# Mutating a helical minibinder against BssR

The target was BssR, a biofilm formation regulator from *Klebsiella pneumoniae*.

Target sequence: MTVRRTWTLHQLQNTRAGVLLRKAKGYMSVSENDHLRDNLFELCREMHAQAPRLQNAISPEERDVLRLAGESVAAAALCLMSGHHDCPLYIAVNVEKLERCLTGLTSNIHKLNKLAPITHA

Starting 63-residue binder: MSKYERQAIDAFRLIAELLDEEKRKEFLEFIERQREEYGSGDFYDEEIVKLLDFIIEMVEEML

Computed backbone of the complex, before any changes:
Amino acid sequence: MTVRRTWTLHQLQNTRAGVLLRKAKGYMSVSENDHLRDNLFELCREMHAQAPRLQNAISPEERDVLRLAGESVAAAALCLMSGHHDCPLYIAVNVEKLERCLTGLTSNIHKLNKLAPITHA
Amino acid sequence: MSKYERQAIDAFRLIAELLDEEKRKEFLEFIERQREEYGSGDFYDEEIVKLLDFIIEMVEEML
């Protein structure tokens, strides 16, 4: 019996909840920003760590969806980096761009999970 | 180079390494669009532009 892991949505859900909270405040602390950014990089590593193990099974369509998911993560991470060096305690964040990136990432992760679901076999 | 910049470089490299040449060119176009966004306007960020210039060179060398 082989159990394949899905691309996890847990870290993404936590990141989106954090973004929504900060949307109401219009800023975030350096610590909060660092946690969200670290979550996004960990998600990126999880997504791409699974892809090499499936290397010969990944279709051109799957590679394209993985690229688009990677672009969404990268764009989101850049949003969380853009103000980091300018403020010792609080960072101004482009929340609207970040929300768009995380929405796109969610859509692409759902596509990837549809193509490589968890199995009980 | 900061920890955060290294994390970003690693993410871009990992994404690019899993792509064939055609898709790497599409990925490069995405990176250039990000650089444009941080290169002027409300979210201008010189340090992000420098980082993206480095990443563009890195991905171009993979082609």

All structures and binding effects here are computed estimates that await experimental testing.

The binder's first helix laid A8, A11, F12, I15 and L18 along the target's helices. Its second set F27 and F30 against target E71, flanked by salt bridges to target D64, R67 and K97. From its third, I48 and L52 covered target L78, M81 and S82. Each variant was built on the best design so far, called the template.

## Q7K

Binder Q7, in helix 1, rested on target F41. With Q7K, predicted affinity matched that of the template, which was kept. K7 formed a salt bridge with target D38, perhaps only making up for the lost aromatic contact.

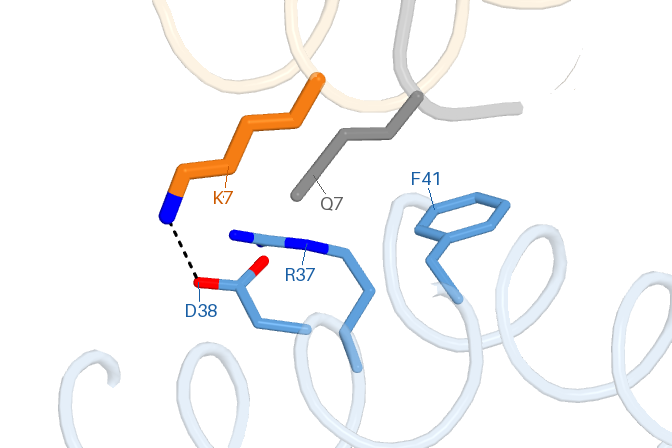
Q7K beside target R37, D38 and F41, with the old side chain gray, the new one orange and target residues blue. Only one of the repeated predictions is pictured each time, with dashes for its possible hydrogen bonds; the discussion ignores those that don't recur across predictions.

## I15Y/Y38R

Binder I15 nestled among target C44, H48 and G70. Binder Y38 lay on target L78 and S82, hydrogen bonding to K97 and the C79 backbone. The computed outcome of I15Y/Y38R was a loss of binding. Both replacements found backbone hydrogen bonds, Y15 to target L66 and R67, and R38 to target L78 and M81. These may not have repaid the lost packing, though neither mutation was isolated.

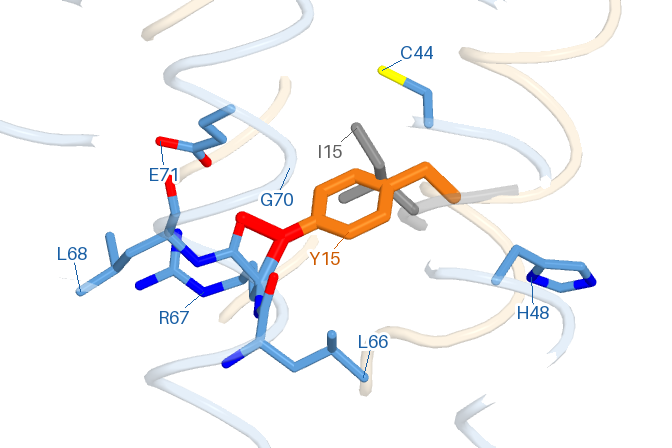
I15Y among target C44, H48, L66, R67 and G70.

## F27D

Binder F27, in helix 2, leaned on target E71. Introducing F27D severely compromised predicted affinity. No reliable binding arrangement emerged, plausibly because aspartate removed a broad packing surface and put a negative charge beside a glutamate.

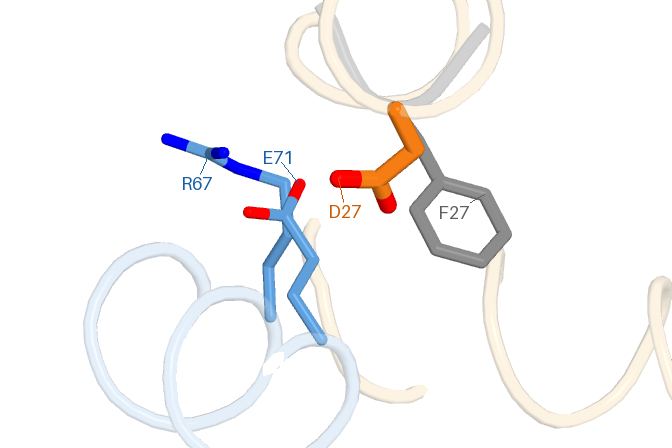
F27D laid onto the template's pose, beside target R67 and E71.

## F30K

One turn along, binder F30 covered target E71 and A75. With F30K, predicted affinity fell sharply relative to the template. The binder could not be placed with confidence. Although lysine could in principle pair with the glutamate, the site seems to prefer a ring's flat, nonpolar face.

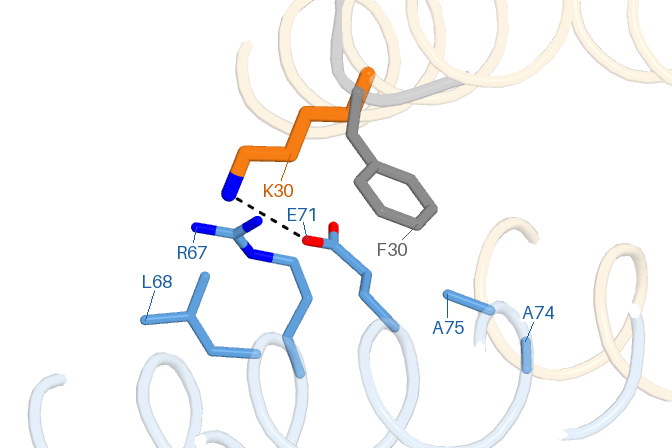
F30K near target E71, A74 and A75.

## I15H

This mutation replaced the helix 1 isoleucine that touched target C44, H48 and G70. The modelled outcome was a large loss of binding. No dependable complex was found, but burying a polar ring in this snug site was probably costly.

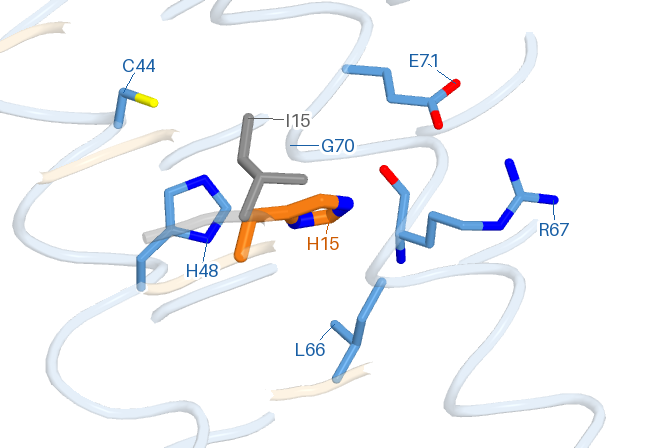
I15H among target C44, H48 and G70.

## Q34I

Binder Q34, in helix 2, touched target L78 and hydrogen bonded to target K97. Placed in the binder, Q34I gave a much weaker expected affinity. The docking became uncertain. Isoleucine's side chain cannot accept a hydrogen bond from lysine, a likely part of the cost.

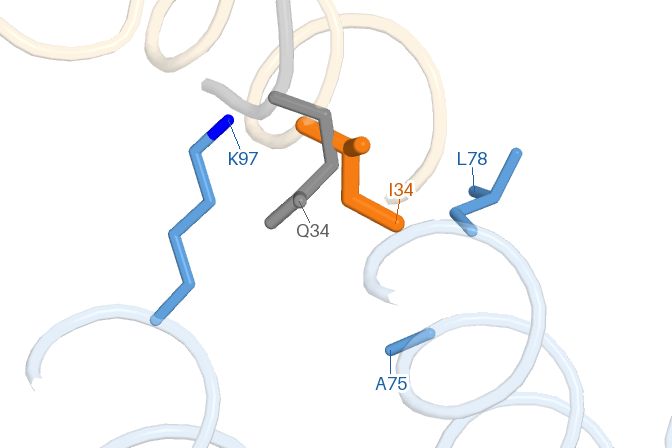
Q34I beside target A75, L78 and K97.

## E5I/Q34Y

Binder E5, in helix 1, only grazed target M81, while binder Q34 engaged target L78 and K97. With E5I/Q34Y, computed affinity dropped far below the template's. There was no trustworthy structure to inspect. Tyrosine may be too bulky to stand in for glutamine, but E5I could also have contributed.

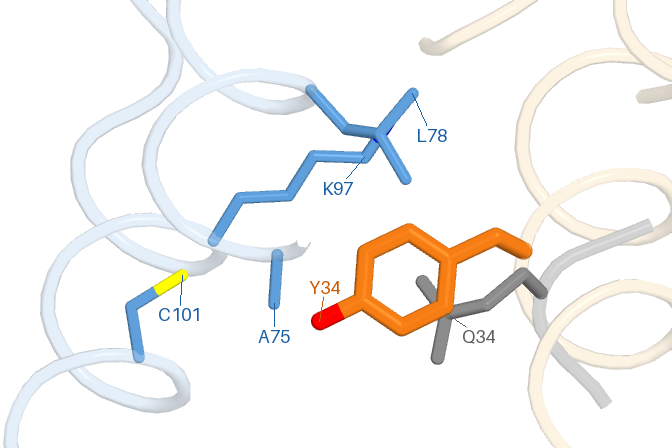
Q34Y near target L78, K97 and C101.

## Q7L/Q34A

Two binder glutamines were replaced: Q7, on target F41, and Q34, by target L78 and K97. The predicted result was a loss of binding. L7 lay against target D38, while A34 scarcely reached target L78 and made no hydrogen bond. That missing bond is a plausible cause, though the pair cannot be separated.

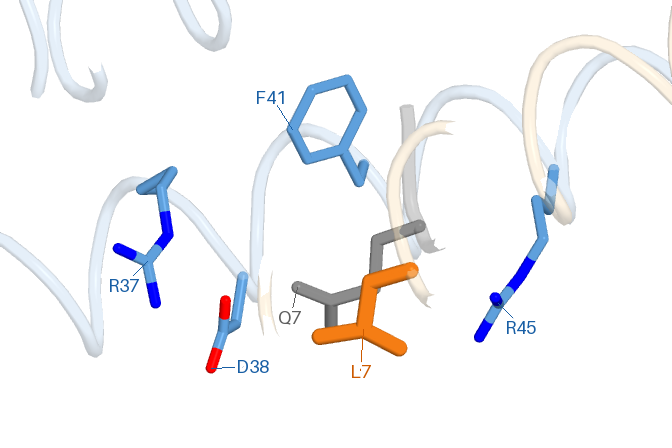
Q7L beside target R37, D38, F41 and R45.

## D45S

Binder D45, in the loop before helix 3, hydrogen bonded to target H85. Introducing D45S improved predicted affinity, and this variant became the template. S45 had no lasting target contact, but binder A11 now met target C44, and binder L51 met target M81. A small, neutral loop residue may have let the helices settle closer.

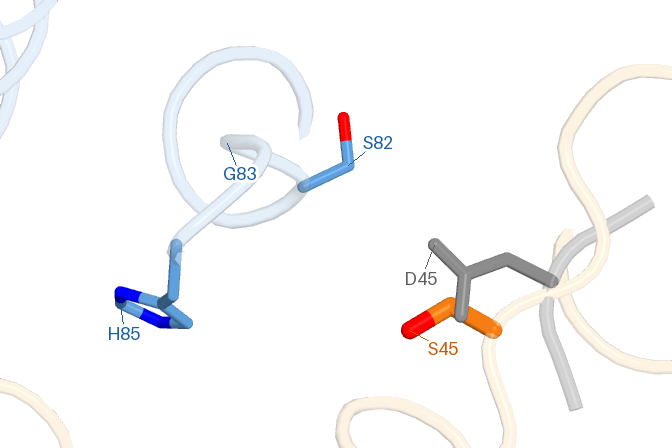
D45S near target S82, G83 and H85.

## L51A

In the new template, L51 of helix 3 rested on target M81. With L51A, modelled affinity decreased steeply. Alanine made no stable target contact, and binder A11 and I15 lost their packing on target C44 and G70, respectively. Such distant changes suggest that leucine helped support the binder's overall fit.

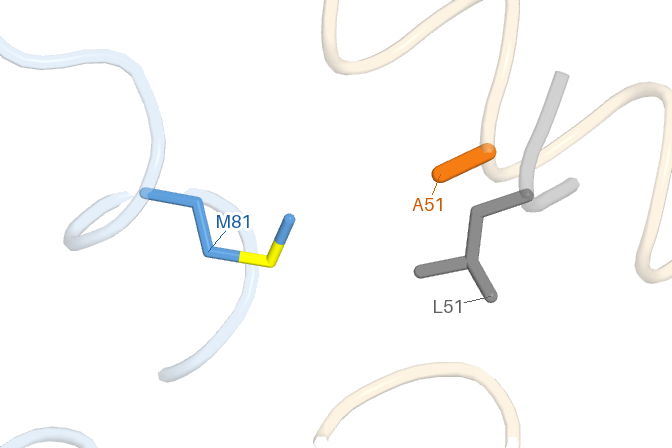
L51A beside target M81.

## E37S

Binder E37, in helix 2, lay against target K97 in a salt bridge. The computed outcome of E37S was no real change in binding, so the template stayed. S37 hydrogen bonded to the same lysine, suggesting that a neutral polar partner sufficed here.

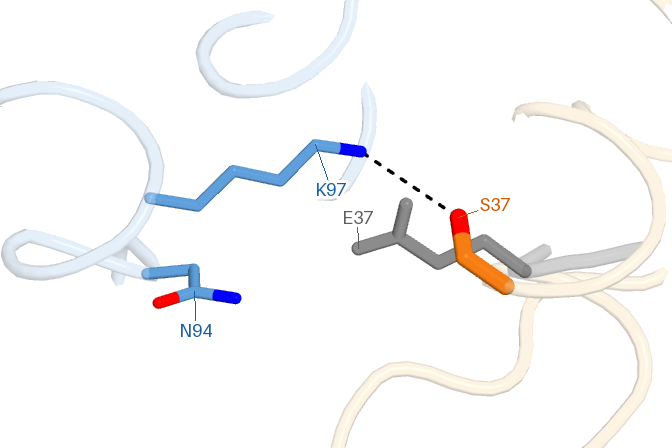
E37S near target N94 and K97.

## L18K

Binder L18, at the end of helix 1, touched target A51 and L66. Introducing L18K compromised expected affinity. K18 met target P52 instead, and helix 1 lost contacts with target C44 and G70. The charged tip probably suited this nonpolar patch poorly.

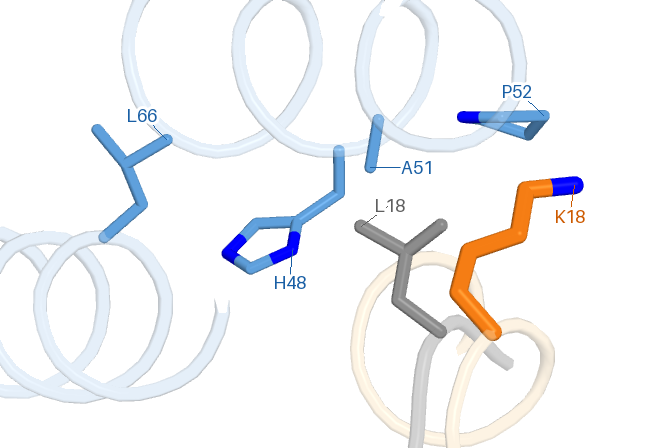
L18K among target H48, A51, P52 and L66.

## F12W/Q34M

Binder F12, in helix 1, sat on target A74, and binder Q34 bridged target L78 and K97. With F12W/Q34M, predicted affinity was far lower than the template's. No convincing pose resulted. Tryptophan may have crowded its site, and methionine lacks glutamine's hydrogen-bonding amide, but this pair alone could not apportion the loss.

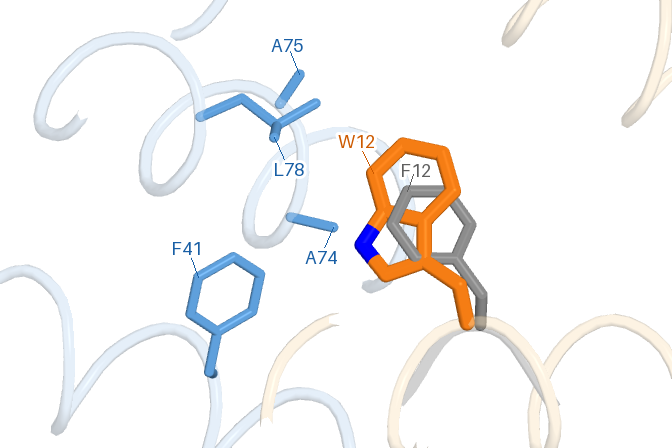
F12W near target F41, A74, A75 and L78.

## I15V/L52D

Binder I15 contacted target C44, H48 and G70, while binder L52, in helix 3, covered target L78. The modelled outcome of I15V/L52D was a heavy loss of binding. The binder's placement was unresolved. A charge against leucine, thinner packing from valine, or both could be responsible.

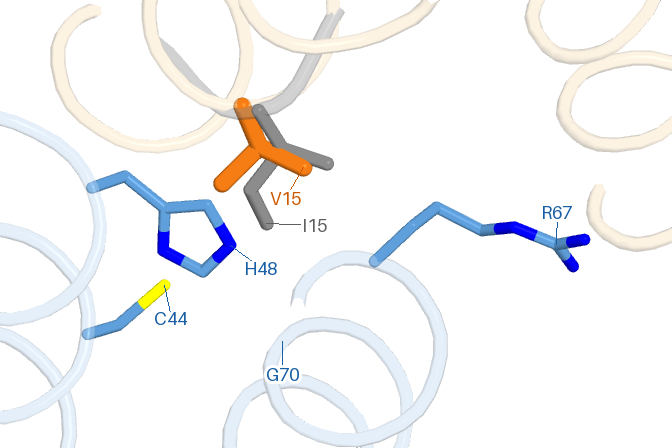
I15V laid onto the template's pose, among target C44, H48, R67 and G70.

## E26I

Binder E26, in helix 2, formed a salt bridge with target R67 while lying near the like-charged target D64. Introducing E26I weakened predicted affinity. I26 still touched the arginine, but the binder shifted, moving its F12 from target A74 to F41. The salt bridge may have held the helices in register, outweighing the nearby repulsion.

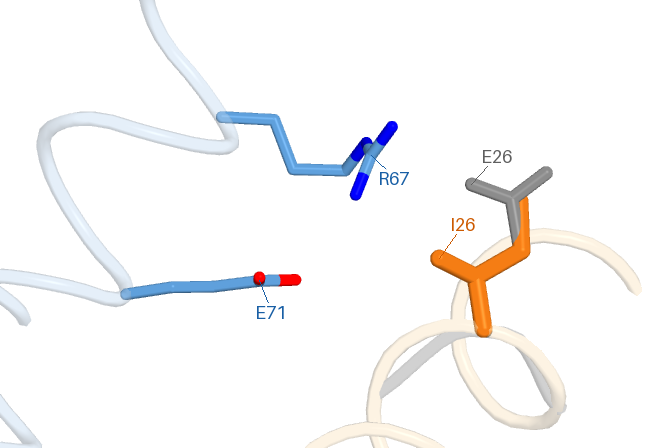
E26I beside target R67 and E71, with the old binder laid onto the new pose.

## Q34M

Here methionine alone replaced binder Q34, the partner of target L78 and K97. Computed affinity decreased greatly relative to the template. The complex could not be modelled reliably, so Q34M was damaging even without F12W. Since methionine resembles glutamine in size, the amide was probably what mattered.

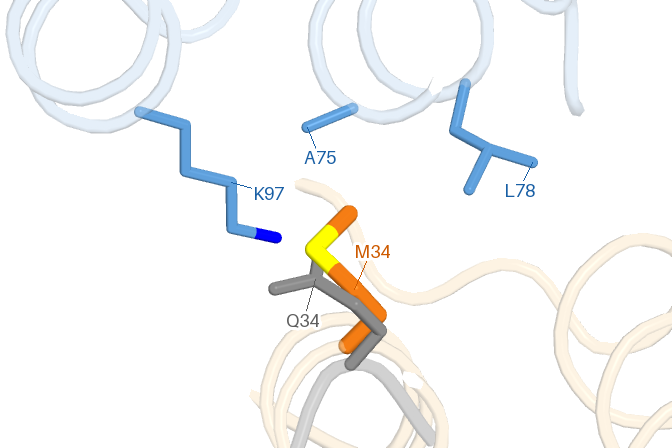
Q34M beside target A75, L78 and K97.

## L18M

Binder L18, against target A51 and L66, was changed to methionine. The predicted outcome was a gain in binding, and L18M joined D45S in the template. M18 kept both contacts, reached target H48 and R67, and hydrogen bonded through its backbone to target R63. A long, flexible side chain apparently fitted well when it lacked lysine's charge.

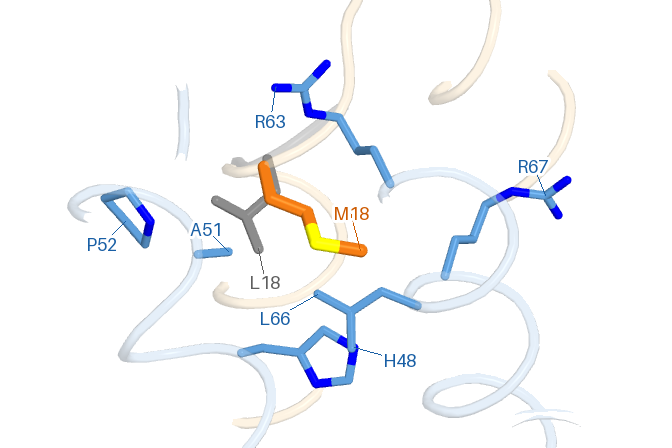
L18M among target H48, A51, R63, L66 and R67.

## F12H/L14W

In helix 1, binder F12 touched target A74 and binder L14 touched target R45. Introduced together, F12H/L14W improved modelled affinity, and both were carried forward. H12 stayed on the alanine, while W14 spread across target C44, R45 and H48. The broad indole ring is a plausible source of the gain, but neither mutation was tested alone.

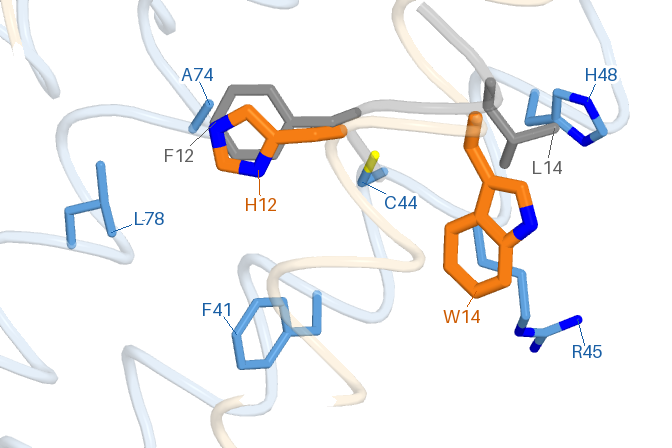
F12H and L14W near target C44, R45, H48 and A74.

## S45D/I48V

Binder loop residue S45 had no regular partner, and I48 in helix 3 covered target M81 and S82. With S45D/I48V, predicted affinity fell far below the template's. Both new residues touched target S82, but V48 missed target M81, and helix 1 lost contacts with target F41, C44 and H48. Undoing D45S and shortening the isoleucine may both have unsettled the fit.

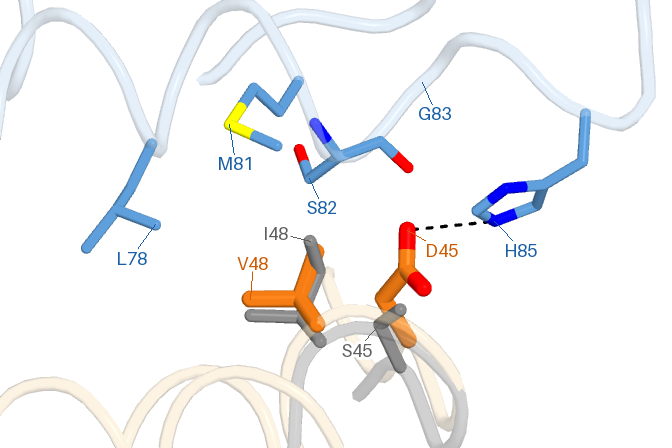
S45D and I48V near target M81, S82 and H85.

## The final design: F12H/L14W/L18M/D45S

The best design carried these four mutations and was predicted to bind far better than the starting design, with a confidently modelled interface.

Final sequence: MSKYERQAIDAHRWIAEMLDEEKRKEFLEFIERQREEYGSGDFYSEEIVKLLDFIIEMVEEML

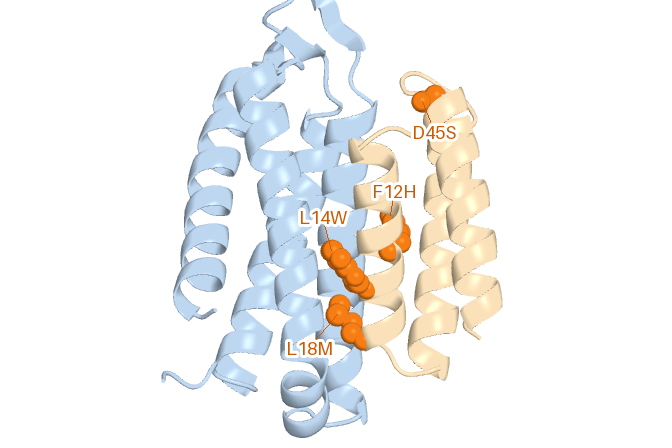
The final complex, with the target pale blue, the binder pale orange and the side chains of F12H, L14W, L18M and D45S as orange spheres.

## What BssR wants from a binder

The predictions favor close packing along binder helix 1: isoleucine at 15 against target C44 and G70, and flexible, uncharged methionine at 18 against target L66. Tryptophan at 14 and histidine at 12 were favored as a pair.

In helix 2, they favor keeping the phenylalanines at 27 and 30 over target E71, glutamate at 26 for target R67, and glutamine at 34 for target K97. Beyond it, they favor serine over aspartate at 45 and full-sized aliphatic side chains at 51 and probably at 48 and 52, which were changed only in pairs.

Binder positions 7 and 37 tolerated the polar swaps tried. The changes to avoid, by these predictions, are putting charged or polar groups at packing positions 15, 18, 27 and 30, trimming helix 3, and replacing the polar partners of target R67 and K97 with nonpolar residues at 26 and 34.